User: What chemical problem does this site on a VOC family protein from Ruegeria pose for a minibinder?
The target sequence: MPHVSLKNTITFAISVRDRHVSADWYRDMLGFELTHHIDEAGWSEMRTNVDGVTLGLGEQAEPSPGNCVPVYEVGDIATARGALEAAGVAFDGPTETIEGMVSTATFYDPDRNAMMLAQDLTGG
The starting binder: SVRAAQRLLRRYQRAAERIVRAYRRDPRDQRVRRAAERLLREIRRDYRRHKAAFQAMPEGQKVLLVRIVKTLKRILRGFETGASPEAVLRR

A model of the two together, with the target as the first chain:
Amino acid sequence: MPHVSLKNTITFAISVRDRHVSADWYRDMLGFELTHHIDEAGWSEMRTNVDGVTLGLGEQAEPSPGNCVPVYEVGDIATARGALEAAGVAFDGPTETIEGMVSTATFYDPDRNAMMLAQDLTGG
Amino acid sequence: SVRAAQRLLRRYQRAAERIVRAYRRDPRDQRVRRAAERLLREIRRDYRRHKAAFQAMPEGQKVLLVRIVKTLKRILRGFETGASPEAVLRR
Repeated sequence: MPHVSLKNTITFAISVRDRHVSADWYRDMLGFELTHHIDEAGWSEMRTNVDGVTLGLGEQAEPSPGNCVPVYEVGDIATARGALEAAGVAFDGPTETIEGMVSTATFYDPDRNAMMLAQDLTGG
Repeated sequence: SVRAAQRLLRRYQRAAERIVRAYRRDPRDQRVRRAAERLLREIRRDYRRHKAAFQAMPEGQKVLLVRIVKTLKRILRGFETGASPEAVLRR
């Protein structure tokens, strides 16, 4: 049985040099649909062909190959983090919380691949 | 520097929390709308000025900034449409 219960949504966050160029590339090559440009954070989002799966394009001057970070949505991040920590999973610092908005936490698999949990707090 | 961006992020976090609470309390209060607009302008200005520093933050903090901006934009749409805070913020 899994230690956590994930929602049926995920964002793949990747770093790119130019989010506008990349958005056009993903549209043209894979048929993804741009949903948002968020200029205030250098971020663009695209709907993929899979319901519930979003591609996030974060701008960075020198993006490295293999920079993808999956962001897993959970209903209760404290419970999820507690279960993962009890199972020996390493986290990067404390859970970051903005009351009424979001909580996020970064963790690592056995090979040090970075993953994130996110809880949407906007519904209460 | 990254530390300067992190300090700015903490200020945005506190301001955003106050805005969300005020919005839930009175979703027609134009002072809340104006505060959200001001914070978005501040974030946009700071990001452009300190782009490299924001980009060098840990991934969790970068995602956090995205979530702040998305929520503020949802609130502003709520003032435009008249939708309830529950409907606006649940997205």

Expert: The site mixes hydrophobic side chains and hydroxyl groups with many acidic residues, so a binder must cover greasy patches while accommodating charge. All structures and changes in binding here come from computation, not measurement.

User: What do the binder mutations G60->E and R67->S, in helix 4, do?

Expert: Predicted binding is improved, and this design becomes the template. G60 hardly touches the target, whereas E60 hydrogen-bonds to target T106 and, through its backbone, T104, despite the like charge of target D92 nearby. S67 loses arginine's salt bridge to target E73 but still meets V102. The new bonds may explain the gain, though neither mutation is tested alone.

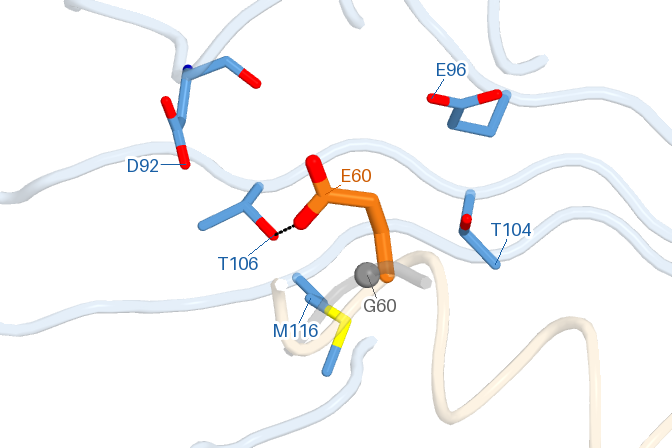
G60->E near target D92, T104 and T106, with the old side chain gray, the new one orange and target residues blue. Each close-up shows one of several predicted models, with close polar atoms joined by dashes; some don't hold up in repeat predictions, and the text doesn't count them.

User: And L89->F with R90->L, in helix 5?

Expert: Predicted binding is essentially unchanged, so the template stays. Position 89 trades a backbone hydrogen bond to target T122 for packing against it, and position 90 loses only a glancing contact.

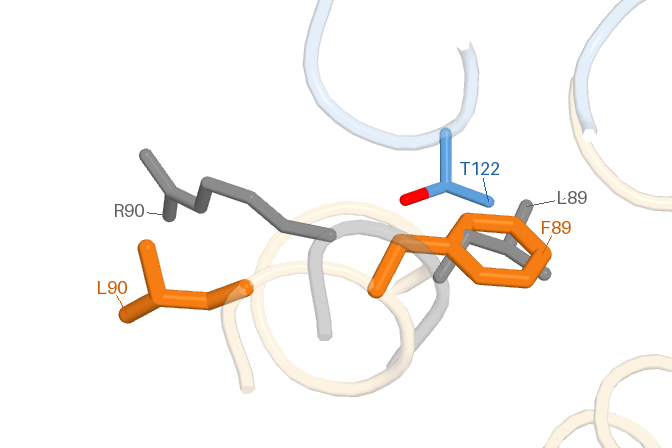
L89->F and R90->L beside target T122.

User: What about Y47->N, in helix 2?

Expert: It comes out behind the template in the prediction. Tyrosine lies across target E40, A41 and G42, while the smaller, polar asparagine only grazes the first two. With nothing else mutated, that lost packing is the likely cost.

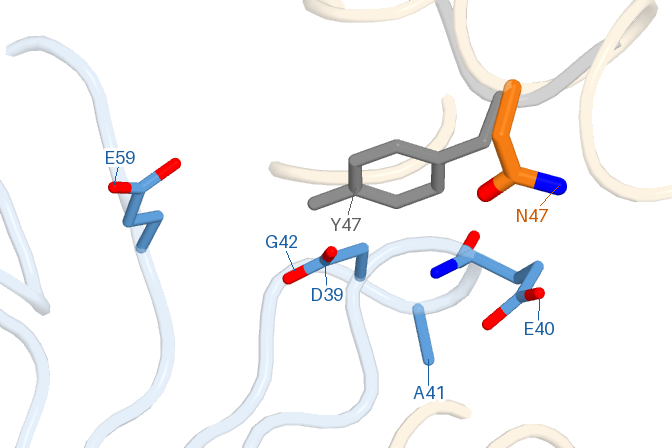
Y47->N by target E40, A41 and G42.

User: How about R44->K, K73->Y and A87->E?

Expert: Together they are predicted to impair binding. R44 in helix 2 and K73 in helix 4 both form salt bridges with target E40. Their replacements still touch it, and Y73 hydrogen-bonds to it, but both bridges vanish, which may leave that charge poorly compensated. Position 87 stays off the interface.

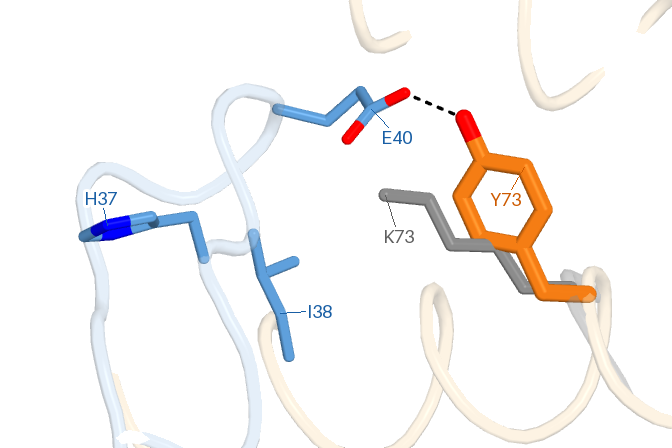
K73->Y near target I38 and E40.

User: What happens with Y47->L, V66->L and L89->Q?

Expert: The design is far less likely to bind, by the model. In the template, Y47 covers target E40 to G42, V66 rests on target W43, and L89 bonds to target T122. The variant has no reliable placement, so contacts cannot identify the cause.

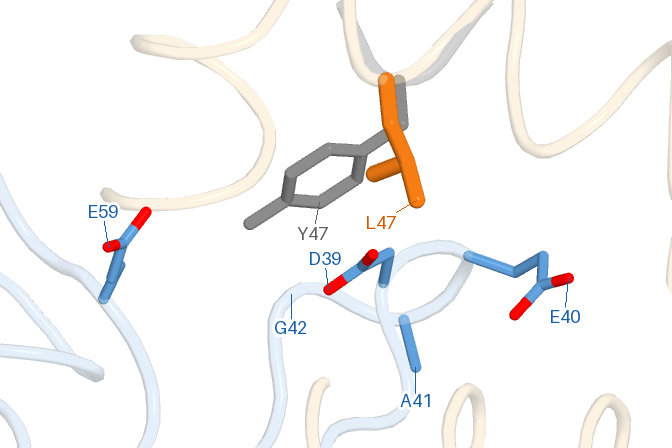
Y47->L with target E40, A41 and G42.

User: And R24->S, Y47->V and L64->R?

Expert: Predicted affinity holds about level, and the template is kept. S24 loses arginine's bond to the backbone of target T122, and V47 touches only target E40. In helix 4, R64 keeps leucine's packing on target E96 and I98 and adds a hydrogen bond to T104. Gains may offset losses.

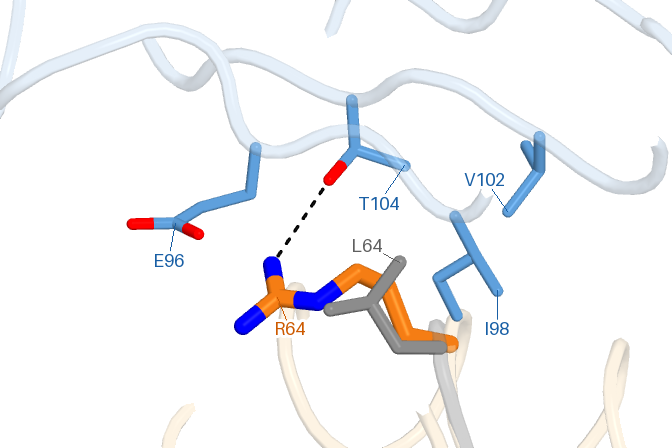
L64->R among target E96, I98 and T104.

User: What do E17->W, V66->Y and S67->Y give?

Expert: Predicted affinity falls steeply, and no dependable pose emerges. The original residues sit against target I98 and E99, W43, and V102, respectively. Three bulky aromatics might crowd those surfaces, but that is conjecture.

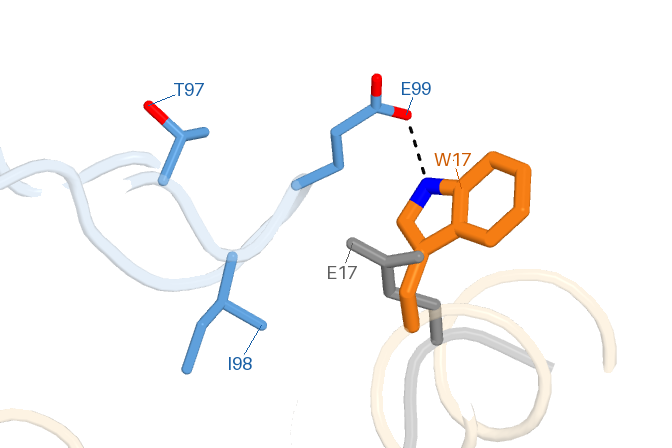
E17->W by target T97, I98 and E99.

User: What about E59->Q, in helix 4?

Expert: It comes out far ahead in the prediction and becomes the template. The binder's glutamate only brushes target V69 and M116. Glutamine packs against target A13 and V69 and hydrogen-bonds to S15 and the backbone of N67, while binder E60 gains contacts too. A neutral amide can donate hydrogen bonds and is easier to bury than a carboxylate, which probably suits this spot.

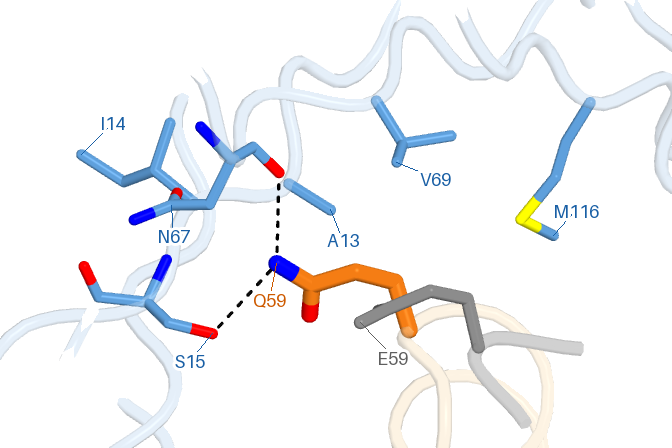
E59->Q near target A13, S15, N67 and V69.

User: How do E17->D, I68->R and K70->N fare?

Expert: Predicted binding is greatly reduced, with no trustworthy pose. In the template, E17 bonds to the backbone of target E99, I68 packs against target I98, and K70 pairs with target E45. Putting charge on a hydrophobic patch and removing a salt bridge could both hurt.

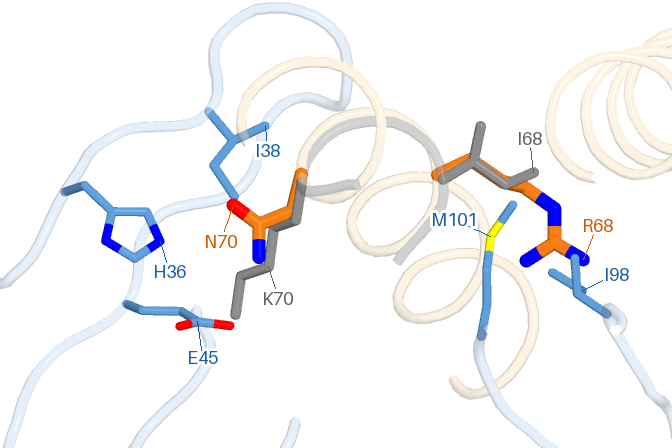
K70->N and I68->R, laid onto the earlier design's pose, near target I38, E45 and I98.

User: And E17->M alone, in helix 1?

Expert: Predicted binding stays about the same, as does the template. Methionine keeps the packing on target I98 and E99, shedding both a hydrogen bond to the E99 backbone and a repulsion from its side chain. Those effects may cancel.

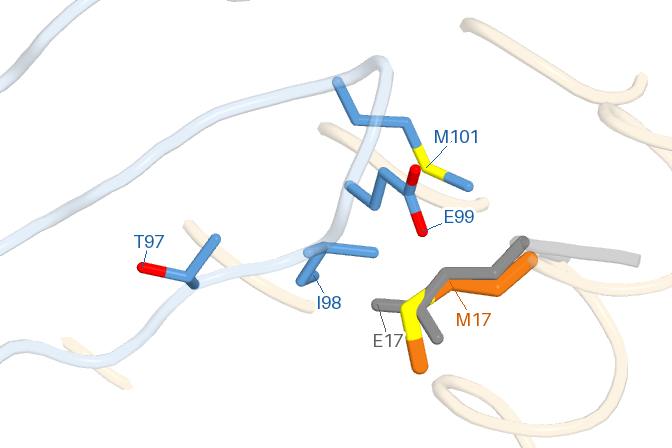
E17->M against target I98 and E99.

User: What about A16->G, R44->L and R74->K?

Expert: Predicted affinity rises, making this the template. L44 gives up the salt bridge to target E40 but packs against both D39 and E40, so that bridge seems dispensable while binder K73 keeps its own. G16 draws back from target M101, which binder I68 now touches, and position 74 has no stable contact. No single mutation can be credited.

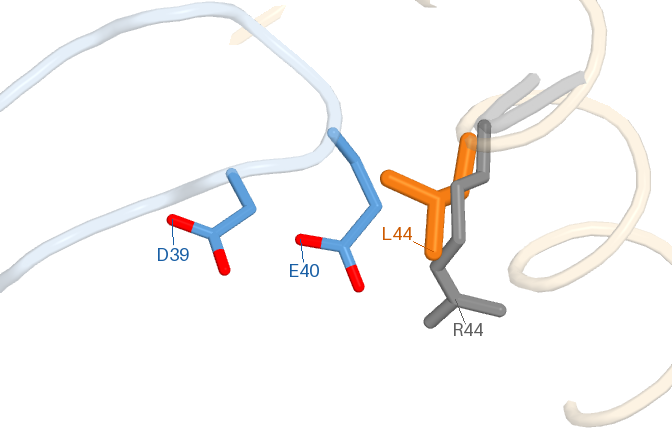
R44->L beside target D39 and E40.

User: And R11->E, E17->M and I43->M?

Expert: The design is about as likely to bind, by the model, and is not carried forward. Position 11 stays clear of the target, M17 again keeps its packing without the hydrogen bond, and M43 rests on target E40 as isoleucine does.

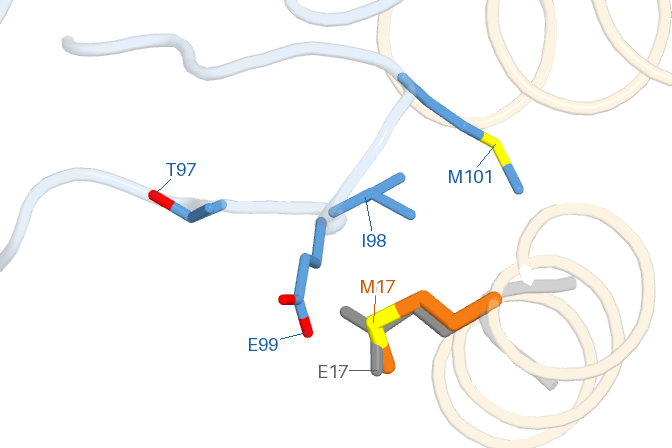
E17->M near target I98, E99 and M101.

User: What happens with E17->I, L40->Q and K73->P?

Expert: They are predicted to impair binding severely. I17 touches only target E99, Q40 loses most of leucine's contact with target E40, and P73 removes the remaining salt bridge to it. Proline may also distort helix 4, which would fit binder Q59 and E60 losing bonds to target S15 and T104.

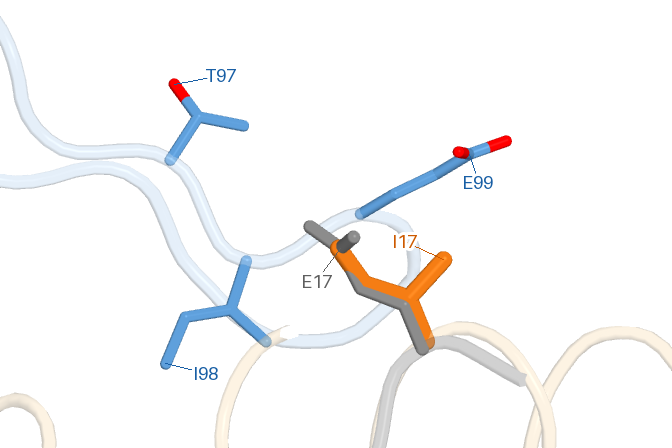
E17->I by target I98 and E99.

User: How about Q59->I, L64->M and K70->R, all in helix 4?

Expert: This design comes out far behind in the prediction, and its pose differs. Position 59 moves from target A13, S15 and V69 to D120, position 64 from target I98 to W43, and position 70 from target E45 to D92. Isoleucine cannot make glutamine's side-chain hydrogen bonds, which may unseat the helix, though the other mutations could contribute.

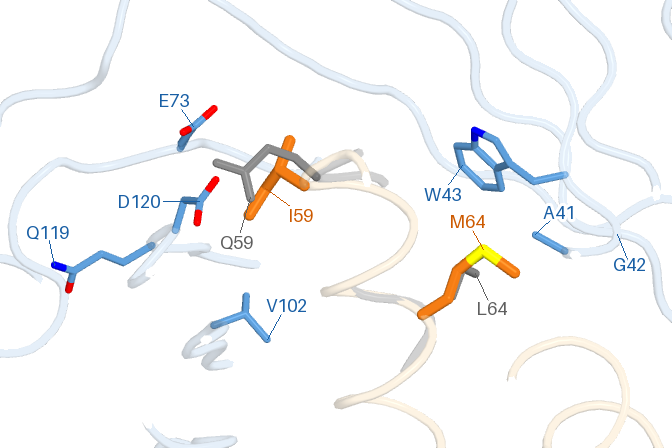
Q59->I and L64->M, with the old binder laid onto the new pose, near target W43 and D120.

User: And Q55->M, L65->M and K70->G?

Expert: Predicted binding is reduced. In helix 3, M55 still packs against target E59 and Q60 but loses the bond to the A61 backbone. M65 keeps leucine's contact with target A41. G70 abandons target I38 and the E45 salt bridge, and may loosen the helix.

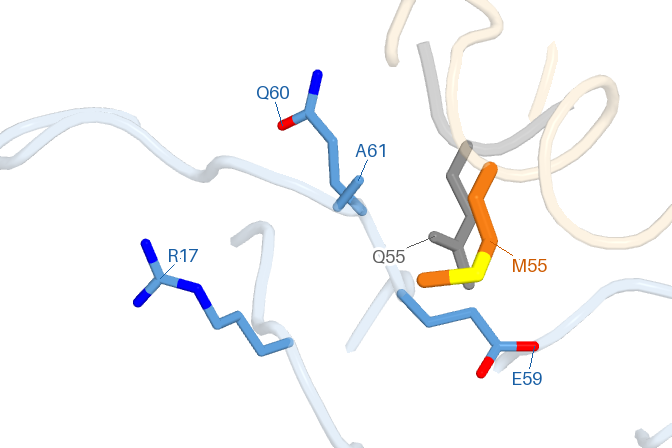
Q55->M by target E59, Q60 and A61.

User: What do R24->M, Y47->T and V66->K do?

Expert: Predicted affinity falls sharply. K66 stays on target W43 and gains a salt bridge to E45, but M24 loses target T122, and T47 replaces tyrosine's broad packing with a bond to the target E40 backbone. The new charge pair evidently does not rescue the combination.

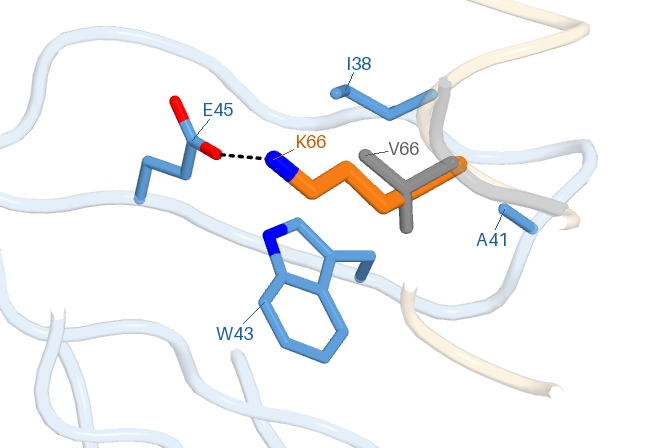
V66->K near target W43 and E45.

User: What about I43->M, A53->S and L89->N?

Expert: The design is more likely to bind, by the model, and becomes the template. M43 keeps the contact with target E40, position 53 stays off the interface, and N89 lets go of target T122. These contacts don't explain the gain, although elsewhere binder R24 and K74 gain bonds to target L121 and T122, respectively.

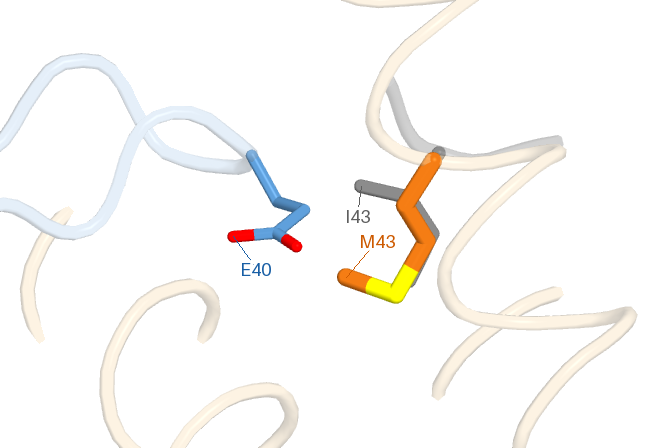
I43->M against target E40.

User: Which design is best overall?

Expert: That one, which comes out far ahead of the start in the prediction. It carries A16->G, I43->M, R44->L, A53->S, E59->Q, G60->E, R67->S, R74->K and L89->N.
Its sequence: SVRAAQRLLRRYQRAGERIVRAYRRDPRDQRVRRAAERLLREMLRDYRRHKASFQAMPQEQKVLLVSIVKTLKKILRGFETGASPEAVNRR

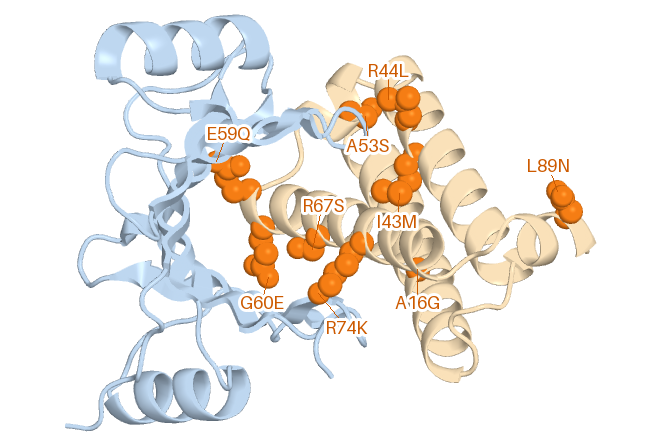
The final complex, with the target pale blue, the binder pale orange and side chains that differ from the start as orange spheres.

User: So what does this target want from a binder?

Expert: The predictions favor an intact helix 4 carrying the interface. The clearest preference is neutral glutamine over glutamate at binder position 59, bonding to target A13 and S15. Beside it, E60 engages target T104 and T106. Hydrophobic V66 and I68 cover target W43, I98 and M101, while K70 and K73 pair with target E45 and E40. In helix 2, tyrosine at 47 beats asparagine across target E40 to G42, although valine is tolerated in one combination. Position 17 accepts glutamate or methionine, and position 44 need not be charged.

The predictions argue against proline or glycine replacing those helix 4 lysines, isoleucine at 59, charge at 68, and larger residues at 66. These warnings all come from combined mutations, so blame for any one remains uncertain.